Swapping interface residues on a minibinder against a Siminovitchvirus tail assembly chaperone

The starting design was a helical minibinder of 94 residues: QNLADLRDISPDALDELIELKERFKDSGVLTTEQAEQKFFKFSKLSPDKQAKALEYLEDMADFKEADPDSPVSAEEITKILIKIAIKEEDLANQ

Its target was a tail assembly chaperone from Siminovitchvirus, possibly just one domain of it: MAKTKKVDAVKFVEENGFPEVGHFEEKKDLQKFYKQLDDVVLGEWIAIEGLEFKPCEDSEAINRMRMCMAILYLHFPKQPSAKKKAKYADYTMEQLMQMCLDNDVAVEYTESEQIMRMRTIMALRAAGHIEKA

Computed backbone of the complex, before any changes:
Amino acid sequence: MAKTKKVDAVKFVEENGFPEVGHFEEKKDLQKFYKQLDDVVLGEWIAIEGLEFKPCEDSEAINRMRMCMAILYLHFPKQPSAKKKAKYADYTMEQLMQMCLDNDVAVEYTESEQIMRMRTIMALRAAGHIEKA
Amino acid sequence: QNLADLRDISPDALDELIELKERFKDSGVLTTEQAEQKFFKFSKLSPDKQAKALEYLEDMADFKEADPDSPVSAEEITKILIKIAIKEEDLANQ
Repeated sequence: MAKTKKVDAVKFVEENGFPEVGHFEEKKDLQKFYKQLDDVVLGEWIAIEGLEFKPCEDSEAINRMRMCMAILYLHFPKQPSAKKKAKYADYTMEQLMQMCLDNDVAVEYTESEQIMRMRTIMALRAAGHIEKA
Repeated sequence: QNLADLRDISPDALDELIELKERFKDSGVLTTEQAEQKFFKFSKLSPDKQAKALEYLEDMADFKEADPDSPVSAEEITKILIKIAIKEEDLANQ
């Protein structure tokens, strides 16, 4: 409902301050909004909202990404377990090799255990045989 | 007898790296060849630098997935890995 017309984010912030949670119906509208703001203004948005923010001194680009994501999650909260980590560490190499044998997955041998494990996991995942325990 | 000489990557870090490579491939940021190349650059970093690289790569993957129009690219990934590696090299050379 926002109305579907384009919003001048700089002017909006000057006249109204930062949009409240609920102002944007979709993530893409918020993203188009904050893309118009520079890092200084984004930093002010972070500070006014009291958002958790870990500054990145090594990269201005990473720092901006972190600010944008903090603002995005304020308006569109991410589920605490929205990203399910694949738990490959729970598999022993013997289990992974048995899965390869059971499913006819070929993996090119290498002497490096860490590389061999990585190749084996990726091959099993690509073939659809490992995703969740 | 033969230990991996290129990589001292913990199992948890390896799991995170594998997942990040797939996320960047799925989002169209990296080809298969580029993903392999980034693995070798990552594996040359010290453990502390690997942890920092994983944080930054996670930030980039999250951002690209949230905003497909963002400027996250194979070049930006390479730049951050090189920046981390140069910082380590500069300290060692001083």

The structures here were predicted by computer, and each outcome was calculated from the modelled interface rather than measured.

The binder sat across two patches. Its first two helices lay against the target's Gln114 to Arg125 stretch and also reached Tyr88 and Ala89. Its third helix laid Tyr56, Met60 and Phe63 over the target's Ile62, Met65 and Met69, with salt bridges around them. Each step made one swap in the binder, always on the running best.

1. With phenylalanine in place of Glu22, predicted affinity stood above that of the starting design. The glutamate, in the first helix, had rested against the target's Arg125 without forming a salt bridge. The ring kept that contact and reached the target's Met122 too, probably offering the methionine a better nonpolar partner. The swap was carried forward.

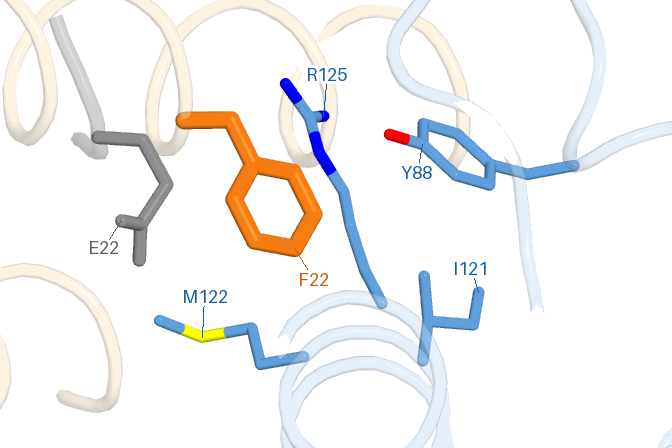
Phenylalanine in place of Glu22, with the old side chain gray, the new one orange, and the target's Tyr88, Ile121, Met122 and Arg125 blue. Throughout, dashed lines are the polar contacts of just the one model drawn; only those that persist from model to model count as bonds in the text.

2. Modelling histidine in place of Tyr56 suggested much poorer binding. From the third helix, tyrosine had touched the target's Cys56, Asp58, Ile62 and Arg66 and hydrogen-bonded to Asp58. Histidine hydrogen-bonded to Asp58 and Arg66 but packed only against Ile62, so polar bonding apparently could not replace the larger ring's coverage. Tyrosine stayed.

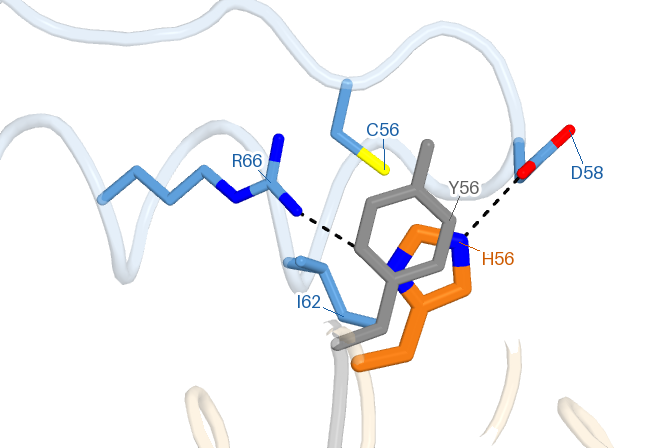
Histidine in place of Tyr56, beside the target's Cys56, Asp58, Ile62 and Arg66.

3. In the presence of valine in place of Asp67, computed binding appeared diminished. This loop position still leaned on the target's Gln31, but its salt bridge to Lys35 was gone, as was the backbone hydrogen bond from the binder's Ala66 to Gln31. This polar spot seemed to suit a carboxylate, and aspartate was kept.

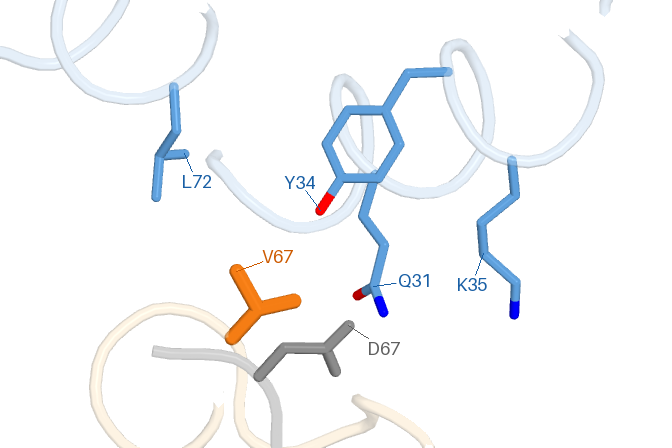
Valine in place of Asp67, near the target's Gln31, Tyr34, Lys35 and Leu72.

4. For the variant with valine in place of Asp59, predicted affinity was about maintained. Aspartate, in the third helix, had lain against the target's Ile62 and Arg66, pairing with the arginine's charge. Valine gave up the salt bridge, kept the packing and added the target's Met65, perhaps an even trade. The running best did not change.

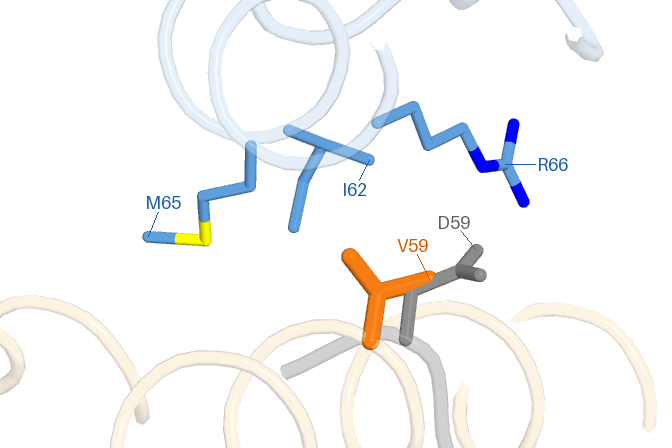
Valine in place of Asp59, with the target's Ile62, Met65 and Arg66.

5. When it came to leucine in place of Lys21, modelled binding got far better. The lysine, in the first helix, had only grazed the target's Met118, whereas leucine settled onto Met122. Covering that methionine with a nonpolar side chain plausibly helped, although other contacts shifted too, including a new salt bridge from the binder's Asp12 to the target's Lys85. Leu21 joined Phe22 in the running best.

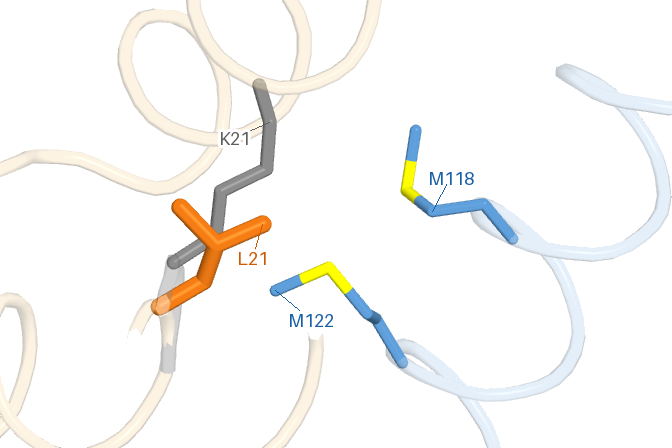
Leucine in place of Lys21, next to the target's Met118 and Met122.

6. With leucine in place of Arg7, the binder was expected to hold the target less avidly. Either residue at this loop position hydrogen-bonded to the target's Gln114 through its backbone, so the cost may have been indirect: the binder's Ile9 came off Gln114, and its Leu21 came off the target's Met122. Arginine remained.

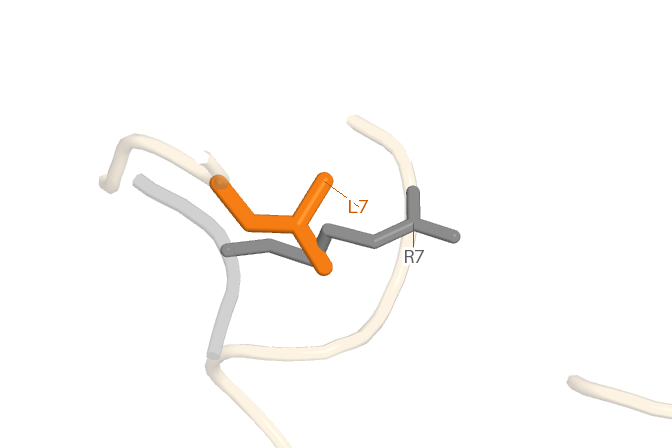
Leucine in place of Arg7, with no target residue near enough to be drawn.

7. Predicted affinity with valine in place of Glu36 stood below that of the running best. From the second helix, glutamate had lain along the target's Ile115 and Met118 and formed a salt bridge with Arg119. Valine touched Met118 and Arg119 but lost Ile115 and the charge pairing, while the binder's Leu21 left Met122. Both reach and charge probably mattered, and the swap was dropped.

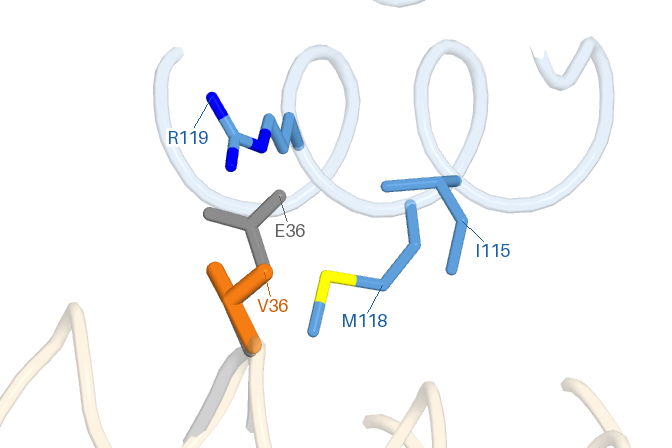
Valine in place of Glu36, facing the target's Ile115, Met118 and Arg119.

8. The calculation for alanine in place of Ile9 suggested much poorer binding. Isoleucine had nestled against the target's Gln114, which alanine hardly reached. Neighbouring contacts rearranged, with the binder's Leu14 moving from the target's Ala89 to Gln114. The bulkier side chain may have been holding this loop in position, and it was retained.

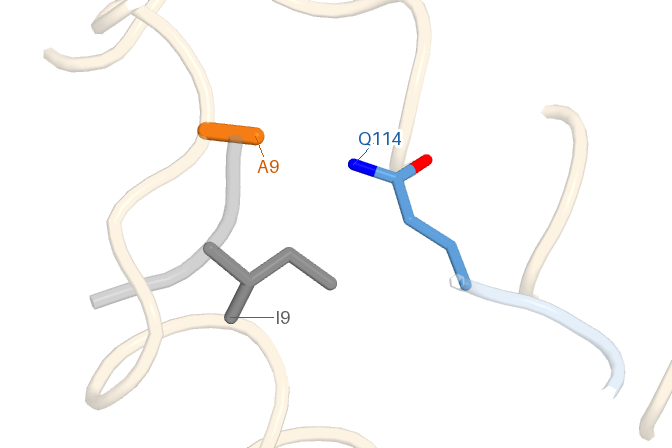
Alanine in place of Ile9, by the target's Gln114.

9. With leucine in place of Phe63, modelled binding appeared greatly diminished. The ring had spanned the target's Met65 and Met69 from the third helix, while leucine met only Met65. Being hydrophobic was seemingly not enough here without a broad aromatic face for both methionines to lie on. Phenylalanine stayed.

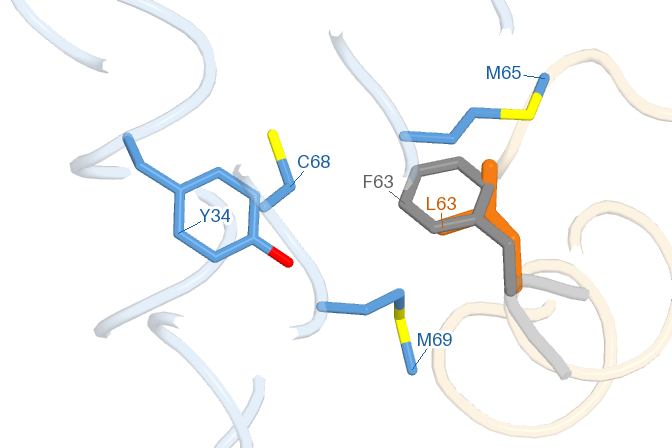
Leucine in place of Phe63, among the target's Tyr34, Met65, Cys68 and Met69.

10. The variant with leucine in place of Phe40 roughly maintained its predicted affinity. Both side chains reached from the second helix to the target's Ile115, suggesting that this small nonpolar contact did not need a ring. With no clear gain, the swap was not carried forward.

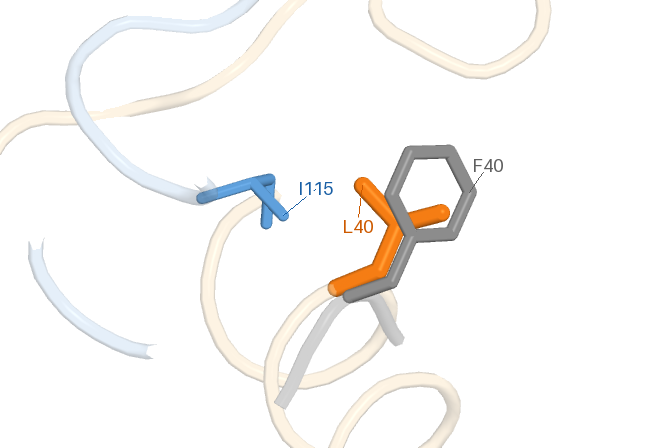
Leucine in place of Phe40, alongside the target's Ile115.

11. As for serine in place of Arg7, computed binding stayed about where it was. The backbone hydrogen bond to the target's Gln114 gave way to a glancing touch, and the binder's Glu36 lost the target's Ile115. Neither that bond nor the arginine looked essential, which fitted an indirect cost for leucine in step 6. The running best kept Arg7.

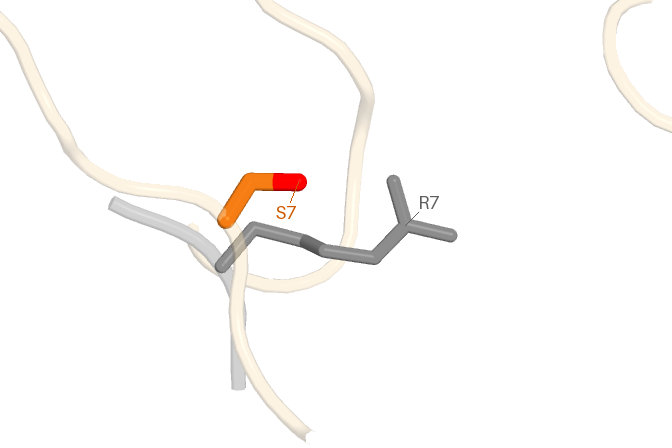
Serine in place of Arg7, with no target residue within drawing distance.

12. With aspartate in place of Phe39, the binder was predicted to bind far less avidly. This ring in the second helix had covered the target's Gln114, Ile115 and Met118. Aspartate lost Gln114 and gained a salt bridge to Arg119, while the binder's Glu36 slipped off Ile115 and Met118. The new pairing probably could not repay putting a charge against nonpolar surface. The swap was discarded.

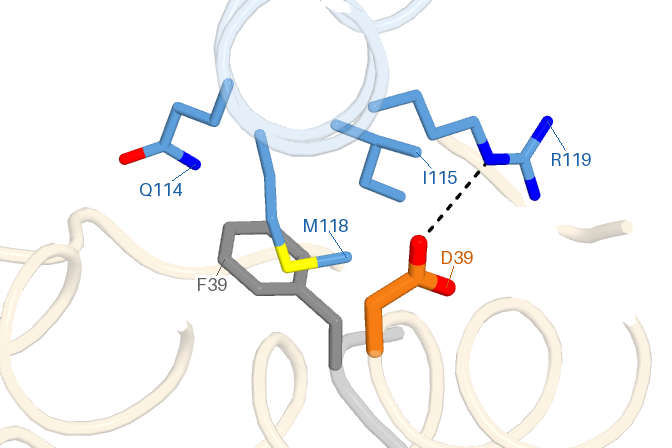
Aspartate in place of Phe39, with the target's Gln114, Ile115, Met118 and Arg119.

13. Computed affinity with valine in place of Leu3 stood about level with that of the running best. Leucine, in the opening loop, had rested on the target's Ser112, which the shorter valine merely brushed. That contact seemed to contribute little, and Leu3 was left alone.

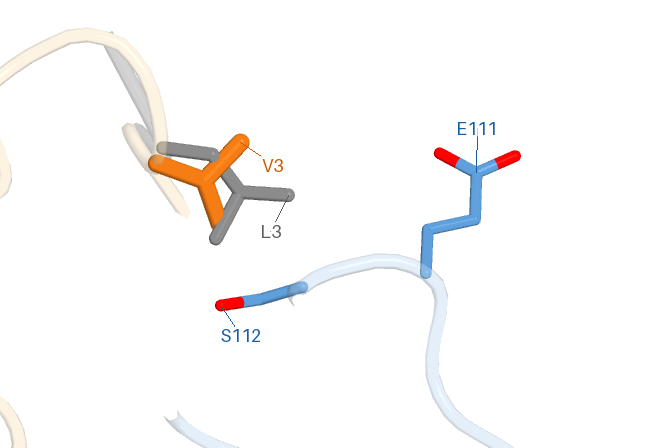
Valine in place of Leu3, near the target's Glu111 and Ser112.

14. Modelling histidine in place of Tyr56 again, now with Leu21 present, suggested poorer binding. Histidine kept the hydrogen bond to the target's Asp58 and lay against Asp58 and Ile62, but missed Cys56 and Arg66. The penalty was milder than in step 2, yet it again pointed to lost packing. Tyrosine was kept.

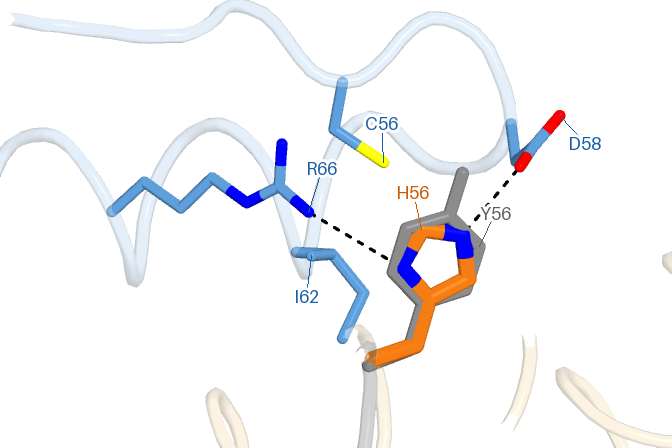
Histidine in place of Tyr56, shown with the target's Cys56, Asp58, Ile62 and Arg66.

15. In the presence of valine in place of Phe39, predicted binding appeared sharply diminished. Like aspartate, valine touched the target's Ile115 and Met118 but not Gln114, and contacts around the start of the binder's first helix shifted. Since a nonpolar replacement also fared badly, losing the ring's bulk was the likely common cause. Phe39 remained.

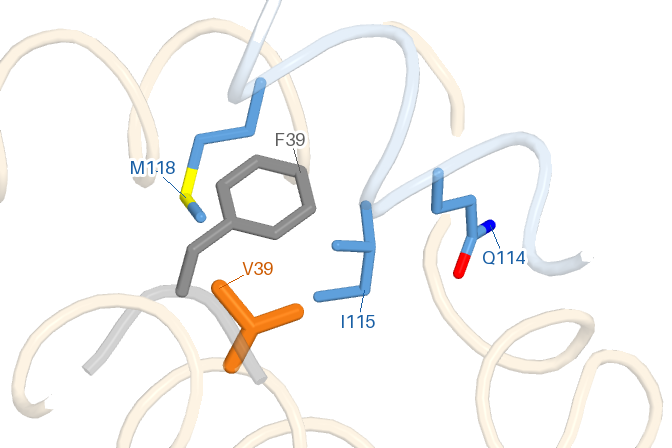
Valine in place of Phe39, beside the target's Gln114, Ile115 and Met118.

16. For the variant with asparagine in place of Asp15, predicted affinity increased. Aspartate, in the first helix, had touched the target's Ala86 and Lys87 and hydrogen-bonded to the backbone of Tyr88 and Ala89. Asparagine kept all that and added a bond to the backbone of Ala86, presumably because an amide can donate hydrogen bonds as well as accept them. The binder's Asp12 lost its salt bridge to the target's Lys85, but the swap was carried forward.

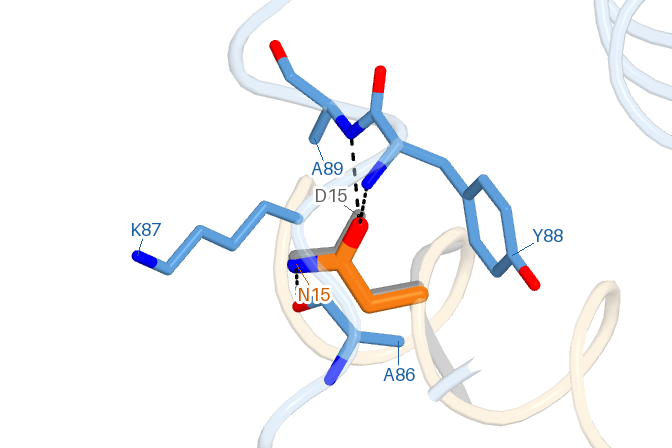
Asparagine in place of Asp15, against the target's Ala86, Lys87, Tyr88 and Ala89.

The overall best design combined Asn15, Leu21 and Phe22. Its interface was modelled with confidence, and its predicted binding was far better than that of the start.

Final sequence: QNLADLRDISPDALNELIELLFRFKDSGVLTTEQAEQKFFKFSKLSPDKQAKALEYLEDMADFKEADPDSPVSAEEITKILIKIAIKEEDLANQ

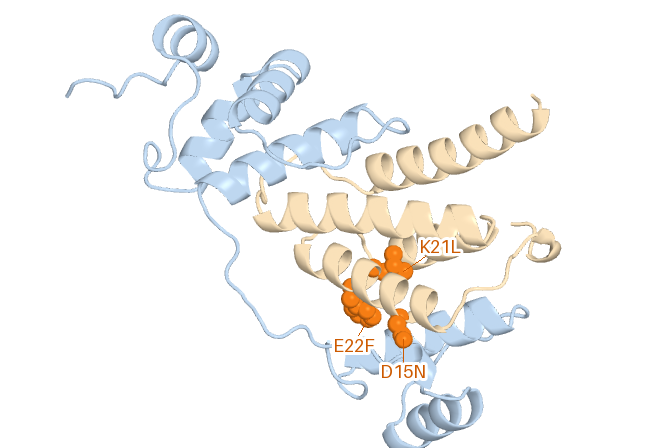
The whole final complex, with the target pale blue, the binder pale orange, and the binder's Asn15, Leu21 and Phe22 side chains as orange spheres.

Against this target, the predictions favored large aromatic side chains at three binder positions: Phe39 over the target's Gln114, Ile115 and Met118, Tyr56 over its Cys56, Asp58, Ile62 and Arg66, and Phe63 across its Met65 and Met69. They also favored nonpolar residues at binder positions 21 and 22 to cover the target's Met122, and the bulk of isoleucine at 9 against its Gln114. The preferred polar contacts were an amide at binder position 15 for the target's backbone, and acids at 36 and 67 for its Arg119 and Lys35.

Binder positions 3, 40 and 59 each tolerated the one alternative tried, and position 7 accepted serine but not leucine. The things to avoid, on these predictions, were shrinking the three aromatic anchors or Ile9, even in exchange for a new polar contact, and giving up the acid at 36 or 67 for a short nonpolar side chain.